Biochemist: The target is the DNA repair protein RadC from Acetobacter: MEQGPPKERSEVRGKAVPPSGAGRPVFASTGPRGHRQRMRRRVLDNGTSGLADYEVLEMLLFAGVPRRDTKPLAKALINQFGSLSAVLGASADQLRAAGANAASARLFGVVATIARNSTQGAEPERTALENWDSIVRYCTARHGDVVGSHLRVLFLNSQNHLLADDALSEPEVGASLEQSVTEIIRRALVHQACAVVTVRLGCGGKGVDAMMAHDKAFATGVAEAAPLLALDAYGHLVIGQGGWRSFTHDGAGG

The starting minibinder is: SAAEELLEYLEENPNAVLSRRNPDGSHYSILSVIAGFIILVERLEDPDYSVEDLETDPDLVFDDLN

Here is the predicted structure of the unmutated complex.
């Protein structure tokens, strides 16, 4: 029988509330093996969303470090190299000097090679981006290890399939803002796009709401220019640590 | 072992794609690739798990781009 208390804050797992059934299985896998299985299930269900860099490394190390707690090594690697991307880009010698075994260093090399190939535009299926949640998941999956803050523009067809995902230079105030908006519109014509979404990845030490306020003039400029060329501007998305927010510039009835 | 054979195959095929199959259809990012490898390690605990099984796994994207 699955035991899911109705309250999410199950801090009461050690509470004196007696189990509902004598003899039912108690959590027999509460040690490092049980931890590994729970973490793997989380990744199967949700990917790496919401995990810290060291937690991602902890799980990746499961393949090379059997029957041991990998959390201390994962934290040491992040501390030494600074980020998940830096750890994966380190040489086998650097990784071994930092405490990784040969199996882990080999695996990281393979992961880095496949990730580099995957981010260079191989697209075996068209990506459908039909709602904000799918756009957030796409951006998190495609660009999730972003240092600092930067902008992207997504160009979509009439079925909300992704045509292009382009980096944008930071818009400046005044004429540079207008140039950035014009460039987006020009690229939309080149891609034969029906819709665009602009995305701020990372907040650079600001909160999500503050970064949205920072981007609002830019987002409004895109939204006002797009209809002149029959282009739908779906809105602007800010994705930060622990959250995201969208802004839509709804025109009056059409 | 099956794990060693698959890692060797991937080392020899650097254009291959391996990632988690995300519900939204996206599957090309460093995080999706890492998630794919985490899932694959669990699959390889079965010594009979093969490249054919990998090619048809509903939770994974695998494509030999050659």
């Amino acid at each position: 029988m699955e035991q899911g208390p109705p309250k999410e804050r199950s801090e009461v797992r050690g509470k004196a509330v007696p189990p509902s059934g004598a003899g039912r299985p108690v959590f027999a896998s509460t040690g490092p093996r049980g931890h590994r299985q729970r973490m793997r299930r989380r990744v199967l269900d949700n990917g790496t969303s919401g995990l810290a860099d060291y937690e991602v490394l902890e799980m990746l190390l499961f393949a090379g470090v059997p029957r041991r707690d990998t959390k201390p090594l994962a934290k040491a690697l992040i501390n030494q190299f600074g980020s998940l991307s830096a750890v994966l880009g380190a040489s086998a010698d650097q990784l071994r000097a930092a405490g990784a075994n040969a199996a882990s260093a080999r695996l990281f090399g393979v992961v880095a090679t496949i990730a580099r190939n995957s981010t260079q535009g191989a697209e075996p299926e068209r990506t459908a981006l039909e709602n904000w949640d799918s756009i957030v998941r796409y951006c998190t999956a495609r660009h999730g290890d972003v240092v600092g803050s930067h902008l992207r523009v997504l160009f979509l067809n009439s079925q909300n399939h992704l045509l292009a995902d382009d980096a944008l230079s930071e818009p400046e105030v005044g004429a540079s803002l207008e140039q950035s908006v014009t460039e987006i519109i020009r690229r939309a014509l080149v891609h034969q796009a029906c819709a665009v979404v602009t995305v701020r990845l990372g907040c650079g030490g600001k909160g999500v709401d503050a970064m949205m306020a920072h981007d609002k003039a830019f987002a409004t400029g895109v939204a006002e220019a797009a209809p002149l060329l029959a282009l739908d501007a779906y809105g602007h998305l800010v994705i930060g640590q622990g959250g995201w927010r969208s802004f839509t510039h709804d025109g009056a009835g059409g | 072992s099956a794990a060693e054979e698959l890692l060797e195959y991937l080392e020899e095929n650097p254009n291959a794609v391996l990632s988690r199959r995300n519900p939204d259809g996206s599957h090309y990012s460093i995080l999706s690739v890492i998630a794919g490898f985490i899932i694959l390690v669990e699959r390889l605990e079965d010594p009979d798990y093969s490249v054919e099984d990998l090619e048809t796994d509903p939770d994974l994207v695998f494509d030999d781009l050659n």

Structural biologist: Every structure and outcome here is predicted; none is measured.

Biochemist: The first design changes binder glutamate 8 to proline and tyrosine 28 to isoleucine. Glu8 grazes target Arg106; Tyr28 rests on Ser118 and Ala122. What is the expected outcome?

Structural biologist: Binding is likely much impaired relative to the start, which remains the running best. No reliable pose emerges. Proline may disrupt the first helix, though the ring's loss could also matter.

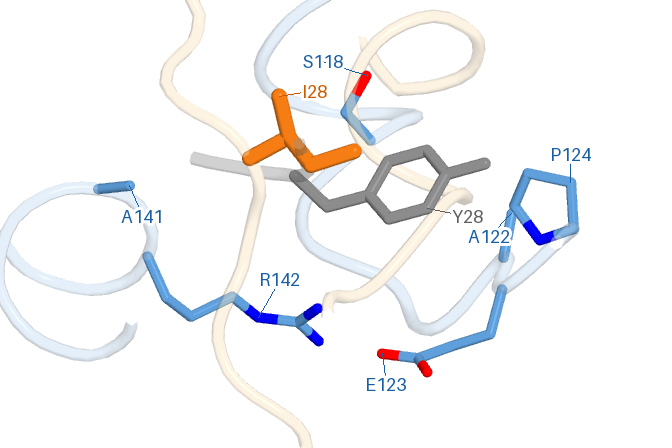
Tyrosine 28 to isoleucine near target Ser118 and Ala122, with old side chains gray, new ones orange and target residues blue. Each close-up shows one of several predicted models, with close polar atoms joined by dashes; the text counts only contacts that most of the models share.

Biochemist: Take leucine 10 to proline, phenylalanine 37 to methionine and isoleucine 39 to valine. Leu10 touches target Val110, Ile39 touches Leu44, and Phe37 meets Leu107, Val110, Val111 and Ile114. Is this a poorer binder?

Structural biologist: Yes, far poorer in the prediction, with no dependable placement. Proline could break the helix, and methionine may fill that hydrophobic patch less well.

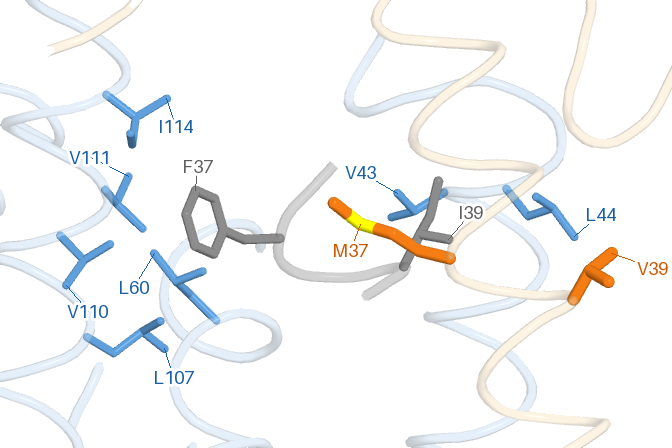
Phenylalanine 37 to methionine and isoleucine 39 to valine, near target Leu44, Leu107 and Val111.

Biochemist: Do leucine 10 to isoleucine, histidine 27 to arginine and phenylalanine 37 to valine reduce affinity? Leu10 and Phe37 share target Val110; His27 has no consistent partner.

Structural biologist: Yes, predicted affinity falls sharply, and the pose is uncertain. Valine probably cannot span the surface the ring covers, though it isn't tested alone.

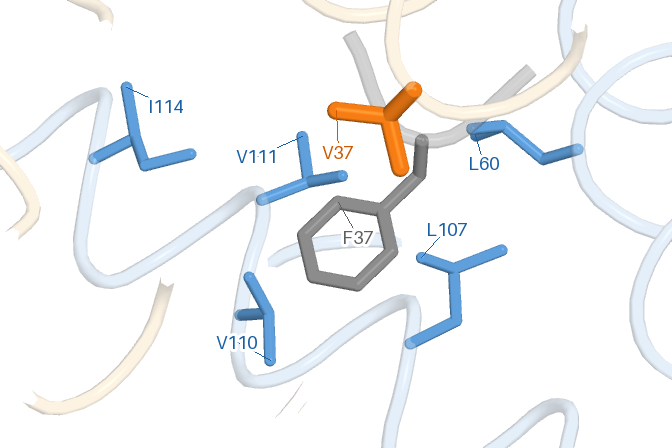
Phenylalanine 37 to valine among target Leu107, Val110, Val111 and Ile114.

Biochemist: What is expected from histidine 27 to asparagine, isoleucine 38 to phenylalanine and glutamate 45 to phenylalanine? His27 is unpartnered, Ile38 sits against target Val43, Met59 and Leu60, and Glu45 brushes Arg40.

Structural biologist: Binding is likely impaired, with no trustworthy pose. A ring may fit poorly in Ile38's niche.

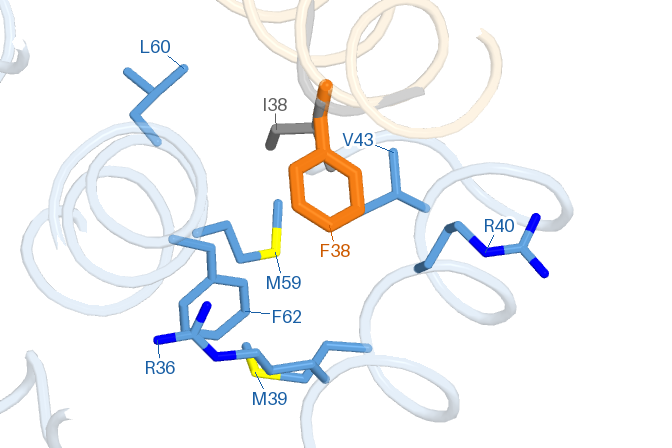
Isoleucine 38 to phenylalanine near target Val43, Met59 and Leu60.

Biochemist: Do histidine 27 to isoleucine and valine 33 to alanine make a poorer binder? Of the originals, only Val33 holds steady contacts, with target Ile114 and Ala115.

Structural biologist: Yes, a poorer one by prediction, with its position unresolved. Alanine may leave a hydrophobic gap.

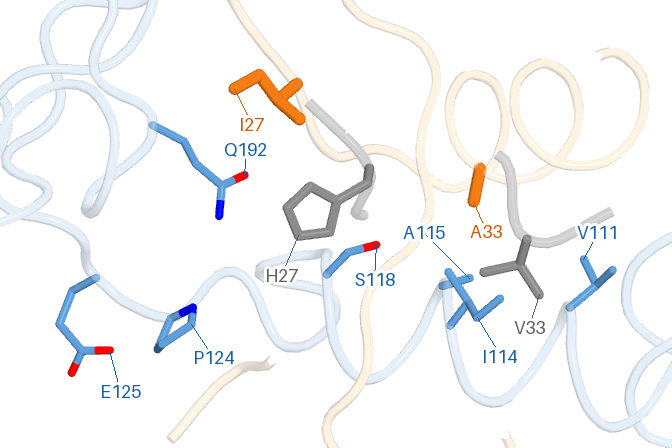
Valine 33 to alanine and histidine 27 to isoleucine, near target Ile114, Ala115 and Pro124.

Biochemist: Consider leucine 7 to glutamate, tyrosine 28 to asparagine and aspartate 59 to glutamate. Leu7 meets target Leu107 and Val110, Tyr28 meets Ser118 and Ala122, and Asp59 meets Leu44. Does affinity drop?

Structural biologist: Yes, computed affinity decreases, and no clear pose appears. Putting charge against hydrophobic side chains is a plausible cost.

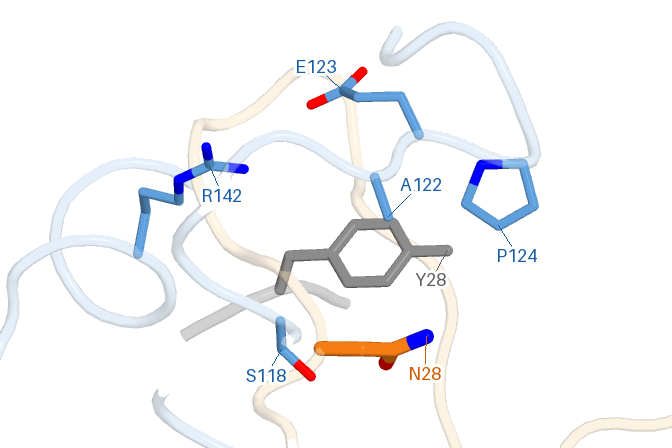
Tyrosine 28 to asparagine near target Ser118 and Ala122.

Biochemist: What should come of leucine 7 to isoleucine, serine 19 to valine and asparagine 22 to leucine? Only Leu7 consistently touches the target, at Leu107 and Val110.

Structural biologist: Binding is likely improved, and all three edits enter the running best. Ile7 lies against target Arg106, while Val19 and Leu22 make no lasting contact. The binder shifts, bringing its Leu10 onto target Ile114 and its Val41 onto Phe62. That added packing may help, but no single edit can take the credit.

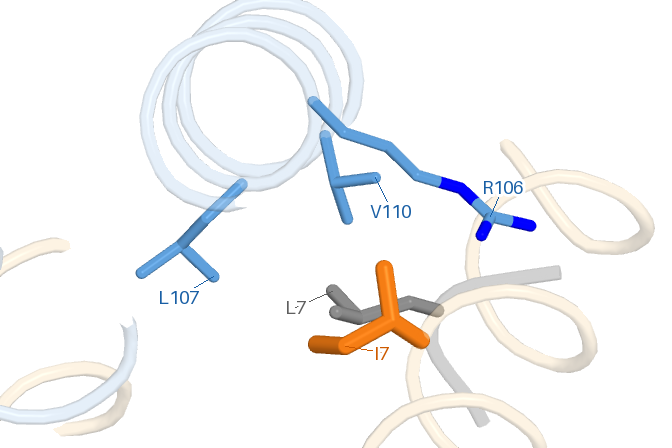
Leucine 7 to isoleucine beside target Arg106, Leu107 and Val110.

Biochemist: Do leucine 10 to isoleucine and isoleucine 34 to valine give a poorer binder than that? Leu10 covers target Val110 and Ile114; Ile34 covers Leu84 and Leu88.

Structural biologist: Yes, a much poorer predicted binder, lacking a credible pose. Both edits are conservative, suggesting that exact shape matters at one or both sites.

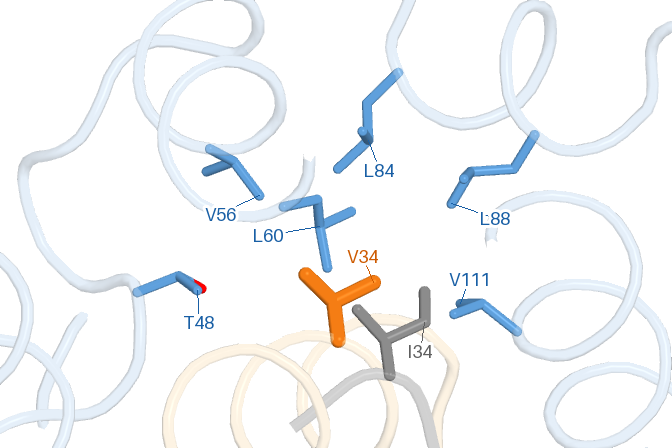
Isoleucine 34 to valine near target Leu60, Leu84 and Leu88.

Biochemist: Do glutamate 8 to phenylalanine, aspartate 24 to glutamate and glutamate 45 to arginine reduce affinity? Glu8 skims target Arg106, Asp24 has no regular partner, and Glu45 now forms a salt bridge with Arg40.

Structural biologist: Yes, modelled affinity drops steeply, leaving the pose undefined. The charge reversal could turn attraction to target Arg40 into repulsion.

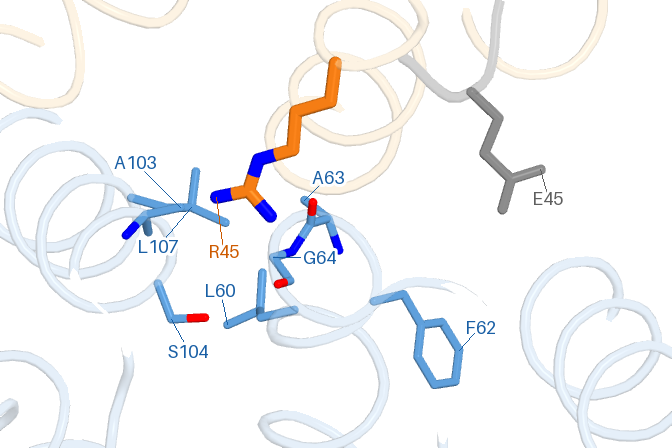
Glutamate 45 to arginine, overlaid on the earlier pose near target Phe62, Ala63 and Gly64.

Biochemist: What is the forecast for glutamate 11 to aspartate and arginine 20 to valine? Glu11 touches target Val110 and salt-bridges Arg106. Arg20 hydrogen-bonds to the backbone of target Val43, Leu44 and Asp45, and lies along Asn46 and Gly47.

Structural biologist: Binding is likely severely impaired, without a convincing pose. Valine's side chain cannot donate those hydrogen bonds, and aspartate may be too short for the bridge.

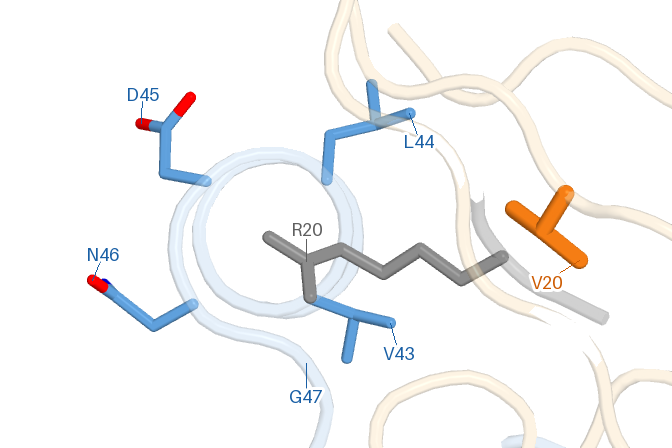
Arginine 20 to valine near target Val43 through Gly47.

Biochemist: Take aspartate 24 to glutamine, isoleucine 38 to threonine and isoleucine 39 to serine. Asp24 is unpartnered, Ile38 contacts target Val43, Val56, Met59 and Leu60, and Ile39 contacts Leu44. Is this a poorer binder?

Structural biologist: Yes, predicted to be far poorer, with no settled placement. Small polar side chains probably suit this greasy surface badly.

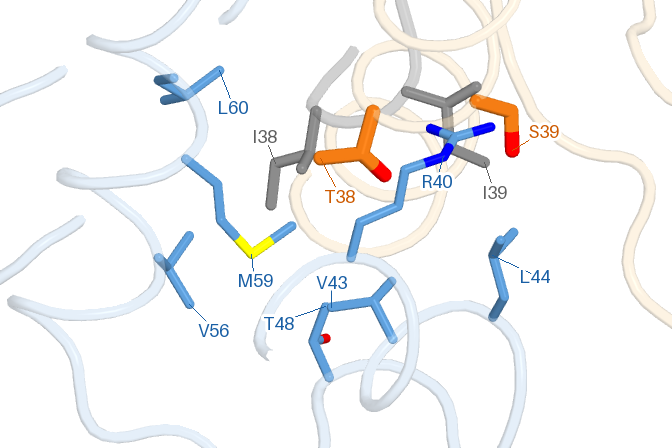
Isoleucine 38 to threonine and isoleucine 39 to serine, near target Val43, Leu44 and Met59.

Biochemist: Does serine 32 to aspartate reduce affinity? Ser32 has no stable target contact.

Structural biologist: No, predicted affinity increases, and the edit joins the running best. Asp32 forms a salt bridge with target Arg142. The edit stands alone, so the gain belongs to it, presumably through that charge pairing.

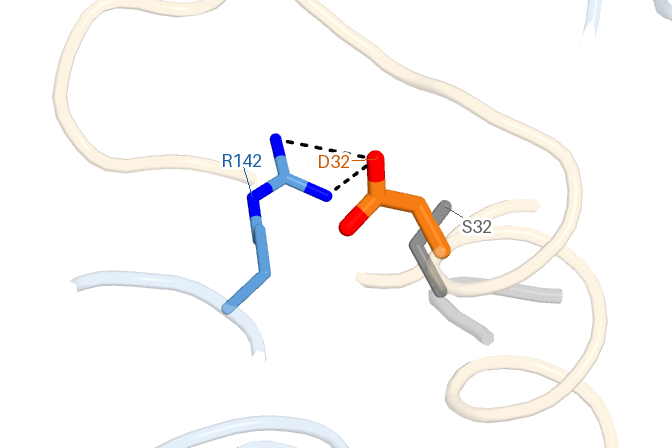
Serine 32 to aspartate beside target Arg142.

Biochemist: What is expected from isoleucine 30 to leucine and leucine 40 to alanine? Ile30 now touches target Ala115; Leu40 has no steady partner.

Structural biologist: Binding is likely improved, and both edits are carried forward. Leu30 reaches target Leu84, Ser85 and Leu88, while Ala40 remains unpartnered. As the pose shifts, binder Ala3 meets target Gly64, and Ala16 and Val17 engage Asn117. Binder Asn15 loses its hydrogen bond to Asn117, Ile34 leaves Leu88, and Ala35 leaves Gly47. Leucine may fit the hydrophobic patch better, though Ala40 could contribute.

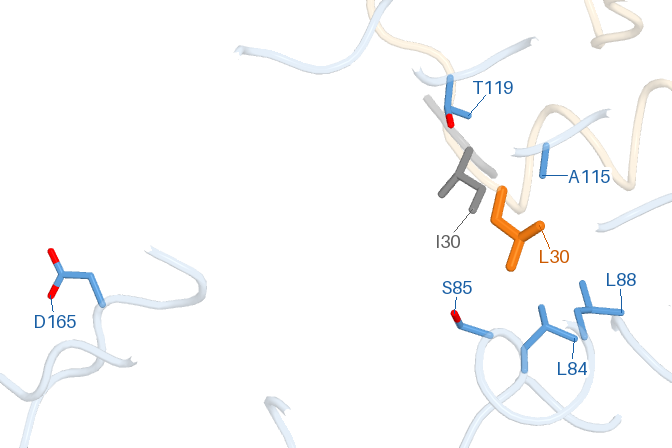
Isoleucine 30 to leucine near target Leu84, Ser85, Leu88 and Ala115.

Biochemist: Do leucine 10 to glutamate, serine 26 to leucine and tyrosine 28 to histidine make a poorer binder? Leu10 rests on target Val110 and Ile114, Tyr28 on Ala122, and Ser26 on nothing consistently.

Structural biologist: Yes, far poorer as modelled, with no reliable pose. Burying charge where Leu10 sits is probably costly.

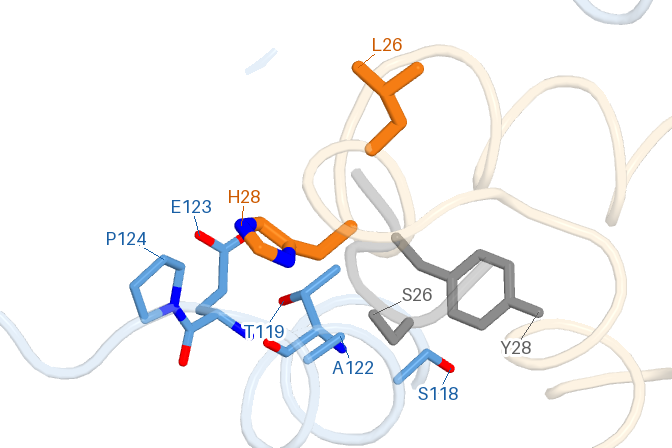
Tyrosine 28 to histidine and serine 26 to leucine, near target Ser118, Ala122 and Pro124.

Biochemist: Do proline 14 to threonine, histidine 27 to methionine and isoleucine 38 to valine reduce affinity? Pro14 makes a backbone hydrogen bond with target Asn117, His27 grazes Pro124, and Ile38 touches Val43 and Met59.

Structural biologist: Yes, predicted affinity falls greatly. In a shifted pose, Thr14 only brushes target Asn117, Met27 still grazes Pro124, Val38 keeps just Met59, and Ala3 leaves Gly64. The lost hydrogen bond and thinner packing may both count.

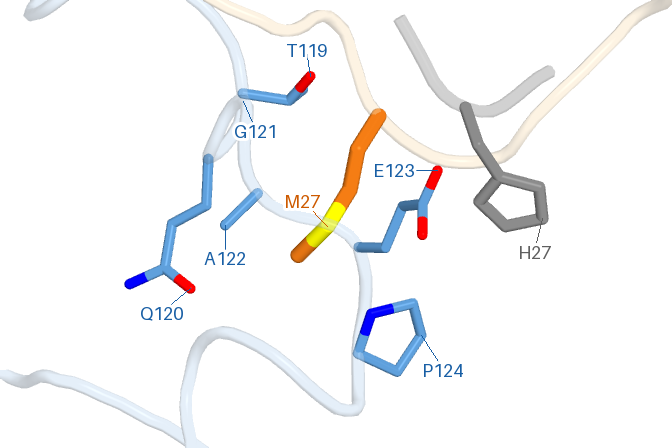
Histidine 27 to methionine near target Ala122 and Pro124, with the old binder overlaid on the new pose.

Biochemist: What is the outlook for alanine 3 to leucine, phenylalanine 37 to leucine and glutamate 42 to leucine? Ala3 touches target Gly64, Phe37 meets Leu60, Leu107 and Val111, and Glu42 touches Leu44.

Structural biologist: Binding is likely much impaired. Leu3 reaches target Ala63 and Leu107, Leu42 adds Arg40, and Ala35 regains Gly47, but Leu37 scarcely reaches the ring's partners. The peripheral gains apparently cannot offset looser central packing.

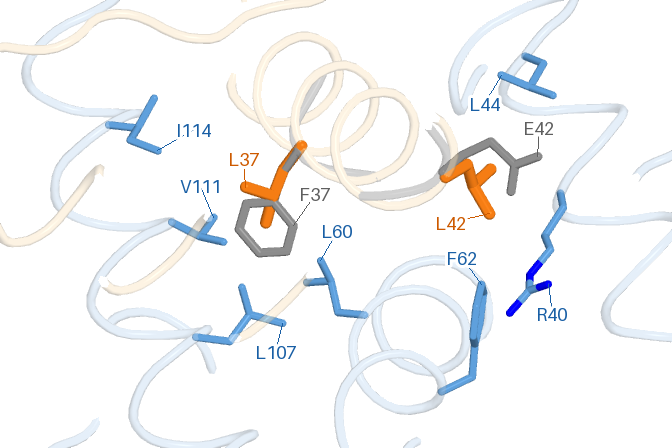
Phenylalanine 37 to leucine and glutamate 42 to leucine, near target Arg40, Leu44, Leu60 and Leu107.

Biochemist: Which design is best overall?

Structural biologist: The one carrying Ile7, Val19, Leu22, Leu30, Asp32 and Ala40, predicted to bind far better than the start, with a confidently modelled interface: SAAEELIEYLEENPNAVLVRRLPDGSHYSLLDVIAGFIIAVERLEDPDYSVEDLETDPDLVFDDLN

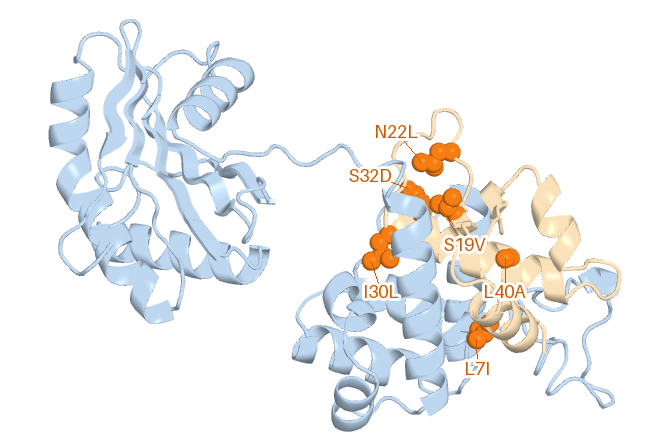
The final complex, with the target pale blue, the binder pale orange and side chains that differ from the start as orange spheres.

Biochemist: What does this target want from a binder?

Structural biologist: The predictions favor closely fitted hydrophobic side chains on the second helix: Phe37 against target Leu60, Leu107 and Val111; Leu30 and Ile34 around Leu84; Val33 on Ile114 and Ala115; and Ile38 and Ile39 over Val43, Met59 and Leu44. On the first helix, they favor Leu10 against target Val110 and Ile114, with Ile7 and a salt-bridging Glu11 at Arg106.

Around the edge, they favor backbone hydrogen bonds from binder Pro14, Ala16 and Leu18 to target Asn117 and Ser118, Arg20 along Asn46 and Gly47, and Tyr28 on Ala122. Aspartate at binder position 32 is the only isolated gain, although its bridge to Arg142 is not among the final model's contacts.

They disfavor helix prolines, polar groups on hydrophobic patches, and shrinking or reshaping binder residues 10, 33, 34, 37 and 38. Those warnings come from combined edits, so each position's share remains an inference.